# Fitting a nanobody to an importin surface

How do you cover exposed hydrophobic side chains while satisfying the polar groups beside them? That is the problem posed by our target, an importin N-terminal domain-containing protein, whose helices present leucines, isoleucines and a methionine among lysines, serines and asparagines.

Here is the target: MPVGGYFENMSWFPDEDGIRQTLDLLHNSQSTDTNVQRVVHEKLNELNNVPDFNKYLAFILTNAGSESDSTRSLSGLILKNNLKSHFKRCPPELISYIKDGCLRCISDSSPMIRSIVGILITTIVTSDGIQNWPELLCNF

And our starting nanobody: QVQLVETGGGLVQPGGSLRLSCTASGFTVSKYDMTWYRQAPGKQRELVAVIFANSDRTNYTDSVRGRFTISRDNTKNMVYLQMNSLKPEDTAVYYCNVNAGTSWGQGTQVTVSS

Nothing is measured in a lab: structures and outcomes alike are computed predictions. Numbering is sequential along each chain, and residues belong to the binder unless I assign them to the target.

At the outset, Asp33 in CDR1 forms a salt bridge with target Lys80, Phe52 in CDR2 covers target Ile116 and Ile119, and Asn99 in CDR3 rests on target Leu77. Each trial makes one substitution in the running best, initially this design.

## Trial 1: p.Ala100Trp

The predicted binding outcome for p.Ala100Trp, compared with the running best, is a loss. Ala100 in CDR3 only grazes target His41. With tryptophan there, the nanobody cannot be placed reliably, so we have no new contacts to read. The indole may be too bulky, and alanine stays.

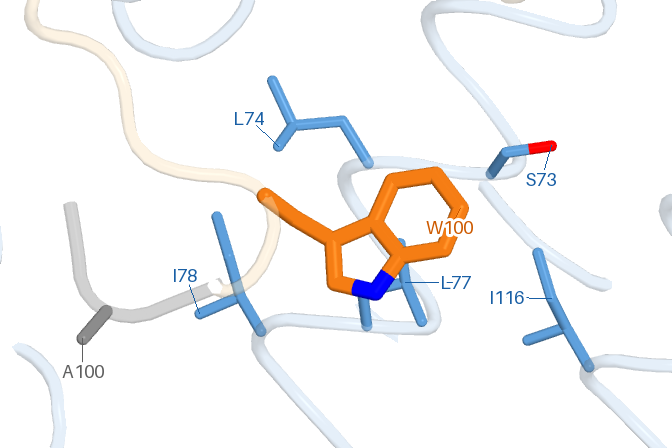
Here p.Ala100Trp is laid onto the earlier pose near target Leu74, Leu77 and Ile78, with the old side chain gray, the new one orange and target residues blue. Here and below, any dashes link polar atoms that lie close in one sampled model; the text counts only contacts that most of the models share.

## Trial 2: p.Asn59Gln

The binder bearing p.Asn59Gln is predicted to engage the target more tightly than the running best does. In CDR2, both amides lie against target Pro111, Met112 and Ser115 and hydrogen-bond to that serine. Glutamine actually gives up a hydrogen bond to the backbone of target Pro111, so the contacts alone don't explain the gain. Perhaps its extra methylene lets the amide sit more comfortably. We carry Gln59 forward.

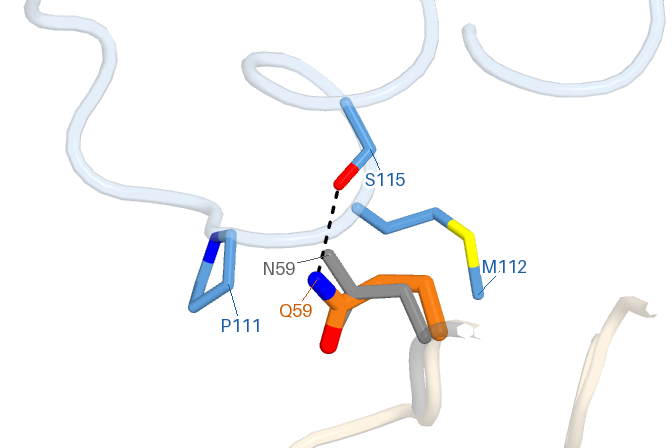
The p.Asn59Gln substitution appears beside target Pro111, Met112 and Ser115.

## Trial 3: p.Ala100Trp

For p.Ala100Trp, now alongside Gln59, predicted affinity is lower than that of the running best. Ala100 here nestles against target Leu77 and Ile78. Tryptophan keeps target Ile78 and reaches target Leu44 and Leu74, but leaves target Leu77, while framework Arg45 picks up target Thr32. Touching more hydrophobic residues apparently need not mean fitting better. We keep alanine.

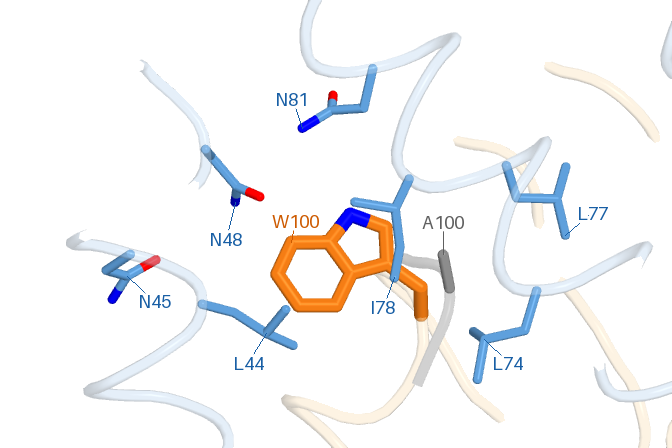
Target residues around p.Ala100Trp include Leu44, Leu74, Leu77 and Ile78.

## Trial 4: p.Thr102Ala

The short version for p.Thr102Ala: no change in binding is expected. Threonine and alanine at this CDR3 position both merely brush target His41, suggesting that the hydroxyl and branching contribute little. Thr102 remains.

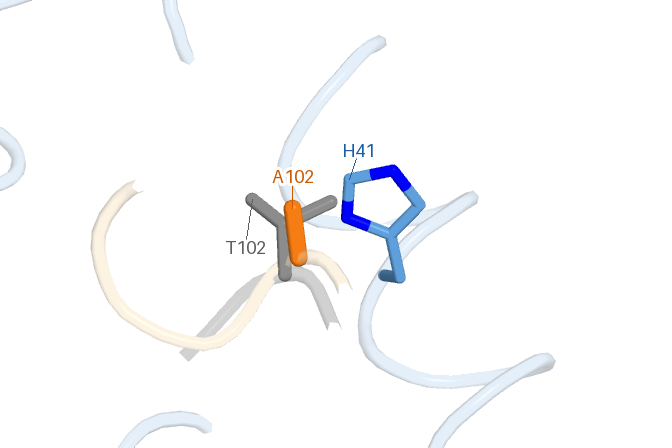
We see p.Thr102Ala with target His41.

## Trial 5: p.Tyr32His

Within the binder, p.Tyr32His greatly increases predicted affinity. Neither ring at this CDR1 position makes a lasting contact with the target, and Asn99 even loses a hydrogen bond to target Asn81. The contacts leave this gain unexplained, though a smaller ring might help shape the loop that presents Asp33. His32 joins the running best.

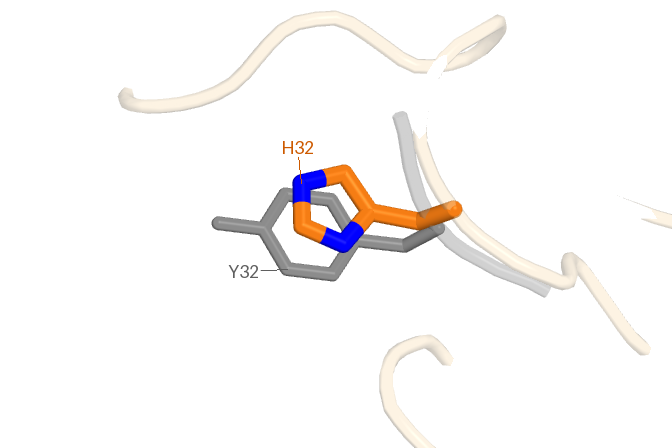
The p.Tyr32His substitution is shown with no target residue close enough to draw.

## Trial 6: p.Ala100Trp

So here's the deal with p.Ala100Trp once His32 is present: it is predicted to bind far worse than the running best. Alanine sits against target Leu77 and Ile78, whereas the tryptophan variant has no dependable placement. Losses in three backgrounds suggest that this spot suits a small side chain. Ala100 stays.

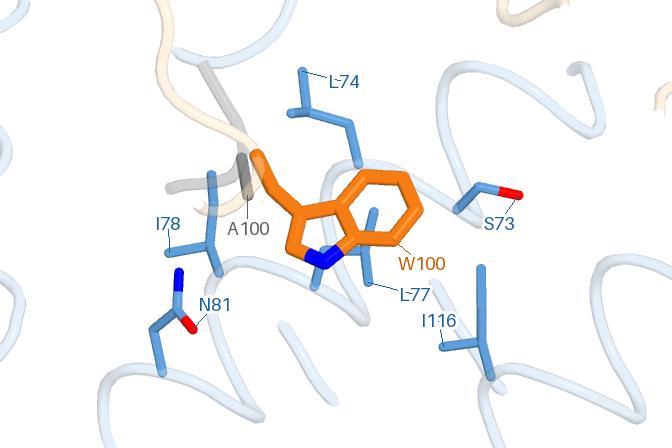
Laid onto the earlier pose, p.Ala100Trp appears near target Leu74, Leu77, Ile78 and Asn81.

## Trial 7: p.Asp33Phe

Against the running best, the computed binding outcome for p.Asp33Phe is a large loss. Asp33 touches target Leu77 and pairs its carboxylate with target Lys80. Phenylalanine cannot form that salt bridge, and the variant's position on the target becomes uncertain. A hydrophobic ring seems a poor exchange for the charge, even beside a leucine. We retain aspartate.

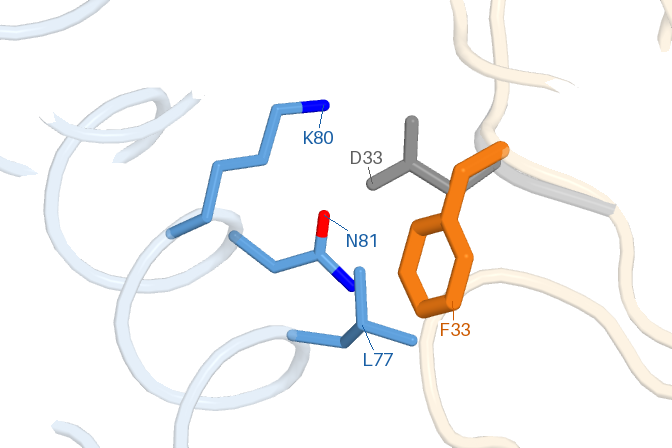
This view lays p.Asp33Phe onto the earlier pose, with target Leu77, Lys80 and Asn81.

## Trial 8: p.Gly101Pro

The binder bearing p.Gly101Pro is expected to hold the target far more tightly than the running best does. Gly101 in CDR3 only skims target Ser29 and Leu74, while proline sets its ring against target His41.

Elsewhere, Lys31 gains a backbone hydrogen bond to target Lys84, and Asn99 gains one to target Asn81, plus contact with target Ile78. In exchange, Ala100 leaves target Leu77 and Ile78, and Trp104 leaves target Gln37. Proline restricts a backbone that glycine leaves flexible, so it plausibly steadies a useful loop shape. We adopt Pro101.

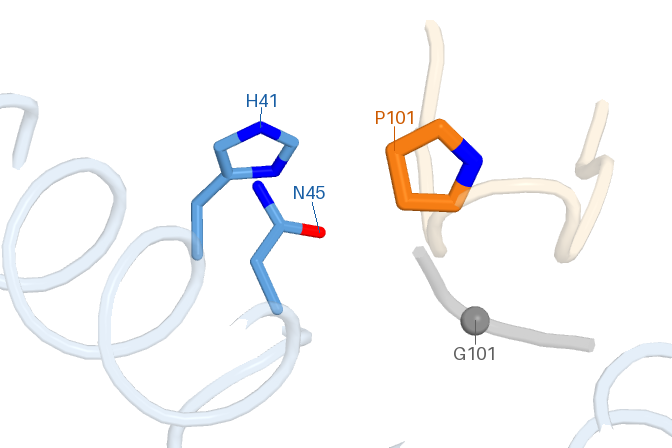
For p.Gly101Pro, the old binder is laid onto the new pose beside target His41 and Asn45.

## Trial 9: p.Gln59Arg

For p.Gln59Arg, modelled affinity is far lower than that of the running best. Arginine still lies along target Pro111, Met112 and Ser115, but the hydrogen bond to the serine disappears. A long, charged side chain probably matches this patch less well than a neutral amide. Gln59 stays.

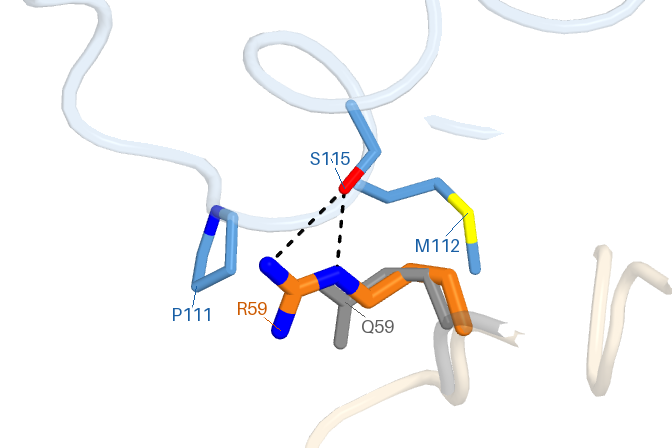
Target Pro111, Met112 and Ser115 are drawn around p.Gln59Arg.

## Trial 10: p.Asp33Trp

The short version for p.Asp33Trp: much worse predicted binding. The salt bridge to target Lys80 is gone and the nanobody docks differently. Tryptophan now meets target Gly18, Gln21, Phe53 and Tyr56, with a backbone hydrogen bond to that glutamine. Both aromatic replacements suggest that the small, charged aspartate anchors the original pose, so we keep it.

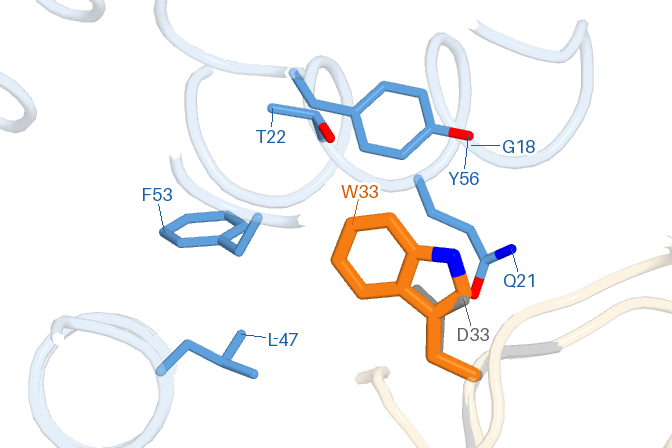
With the old binder laid onto the new pose, p.Asp33Trp appears among target Gly18, Gln21, Phe53 and Tyr56.

## Trial 11: p.Lys31Asp

Here's the deal with p.Lys31Asp: it is predicted to bind about as well as the running best. This CDR1 residue hydrogen-bonds to target Lys84 through its backbone before and after, which may be why reversing the charge matters so little. Trp104 adds packing against target Ser29, without evident benefit. Lys31 remains.

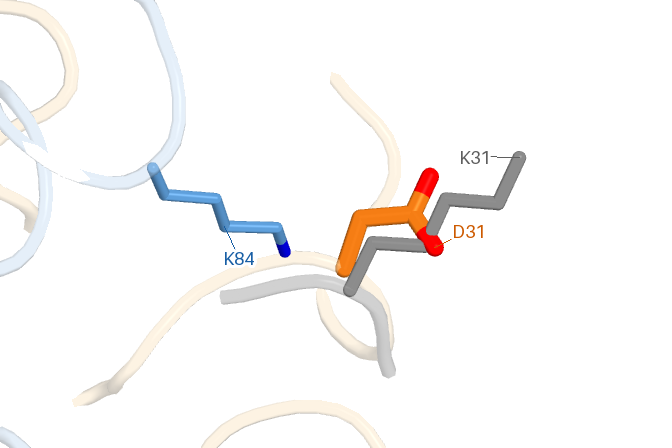
We see p.Lys31Asp beside target Lys84.

## Trial 12: p.Lys31Arg

The p.Lys31Arg change leaves predicted affinity essentially unaltered. Arginine preserves both the positive charge and the backbone hydrogen bond to target Lys84. With three side chains faring alike, the main chain seems to do the work. We stay with lysine.

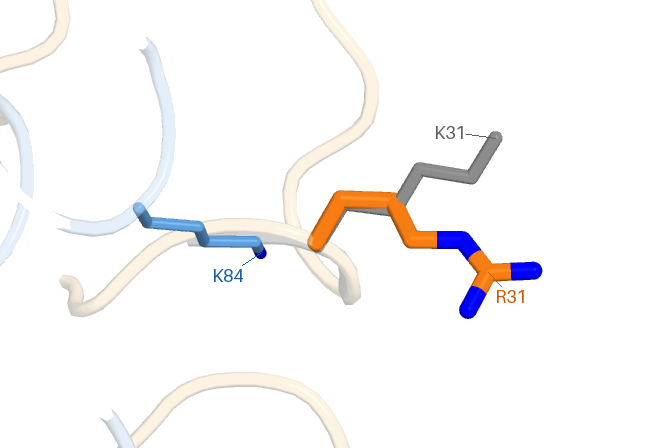
Target Lys84 is drawn next to p.Lys31Arg.

## Trial 13: p.Asn97Asp

The predicted binding outcome for p.Asn97Asp, relative to the running best, is a large loss. Asn97 in CDR3 lightly touches target Leu74, and aspartate makes no persistent contact. Although Pro101 gains target Leu44, Asn99 loses target Ile78, and the backbone hydrogen bonds to target Asn81 and Lys84 vanish. The shape hardly changes, so I suspect that a charge near this hydrophobic surface unsettles the loop. Asn97 stays.

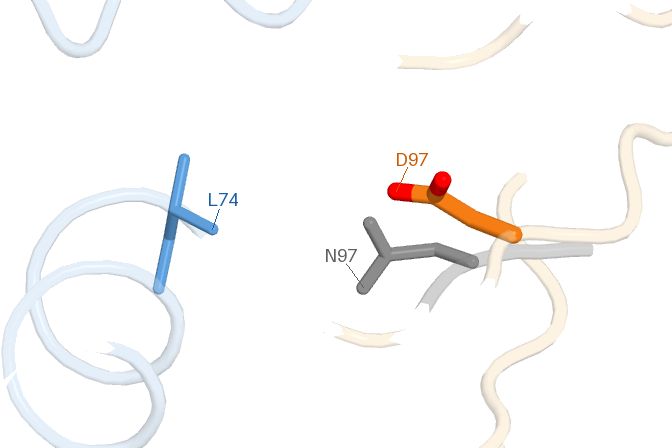
The p.Asn97Asp substitution appears with target Leu74.

## Trial 14: p.Phe52Trp

The binder bearing p.Phe52Trp is predicted to engage the target less tightly than the running best does. Tryptophan retains phenylalanine's contacts with target Ser115, Ile116 and Ile119 and adds target Leu77. However, Asp33 loses that same leucine, and Lys31 loses its bond to target Lys84. The larger ring may crowd CDR1 aside. We keep Phe52.

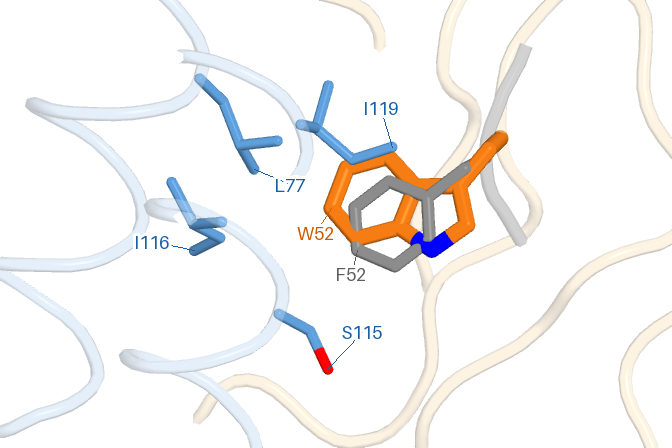
Here p.Phe52Trp is shown with target Leu77, Ser115, Ile116 and Ile119.

## Trial 15: p.Gln59Val

For p.Gln59Val, computed affinity falls far below that of the running best. Valine touches target Ser115 and Ile116 but gives up the hydrogen bond and the contacts with target Pro111 and Met112.

The pose shifts: Phe52 gains target Leu77 and Lys80 as Asp33 stops packing against them, Arg57 meets target Ile119, and Lys31 loses its bond to target Lys84. Valine presumably lacks the reach and polar tip suited to this position. Gln59 remains.

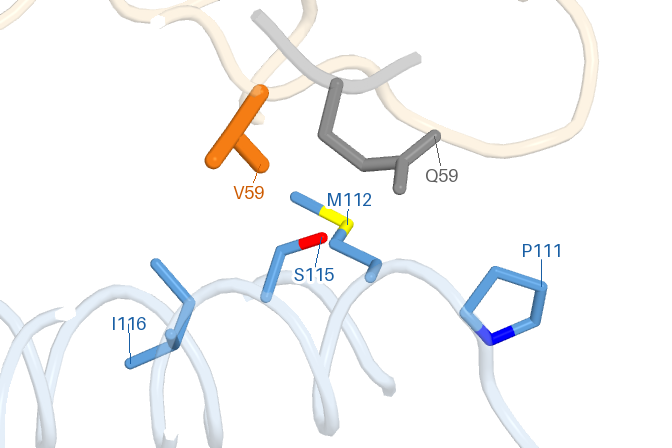
Around p.Gln59Val are target Pro111, Met112, Ser115 and Ile116.

## Trial 16: p.Ala53Gln

The short version for p.Ala53Gln: predicted binding is about the same. Ala53 in CDR2 scarcely reaches target Lys80, while glutamine hydrogen-bonds to target Lys80 and Lys84. Those bonds may only repay the cost of shedding water and ordering flexible side chains. We keep alanine.

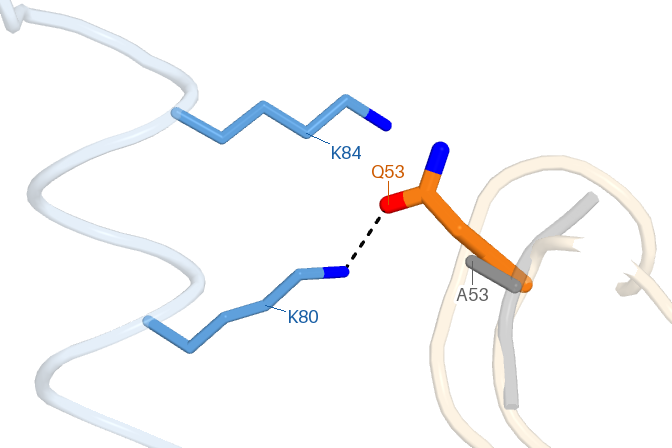
The p.Ala53Gln substitution appears beside target Lys80 and Lys84.

## What this target wants

The overall best is p.Tyr32His/p.Asn59Gln/p.Gly101Pro, which has a confidently modelled interface and is predicted to bind far better than the start.

Its sequence is: QVQLVETGGGLVQPGGSLRLSCTASGFTVSKHDMTWYRQAPGKQRELVAVIFANSDRTQYTDSVRGRFTISRDNTKNMVYLQMNSLKPEDTAVYYCNVNAPTSWGQGTQVTVSS

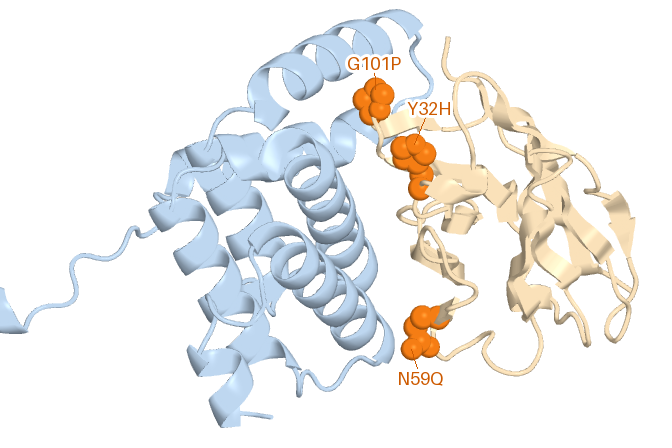
The final complex shows the target in pale blue, the binder in pale orange and the side chains that differ from the start as orange spheres.

The predictions favor a carboxylate at binder position 33 facing target Lys80, phenylalanine at 52 over target Ile116 and Ile119, and a neutral amide at 59, preferably glutamine, bonding to target Ser115. They also favor proline at 101 against target His41, and histidine at 32, apparently for an indirect reason. Val50, Asn99 and framework Arg45, Leu47, Arg65 and Trp104 supply further contacts, though no trial varies them.

They disfavor aromatics at binder position 33, tryptophan at 52 or 100, arginine or valine at 59, and aspartate at 97. Positions 31, 53 and 102 tolerate the substitutions tried without benefiting. Overall, the predictions favor preserving the polar anchors and covering the hydrophobic surface with side chains of modest size.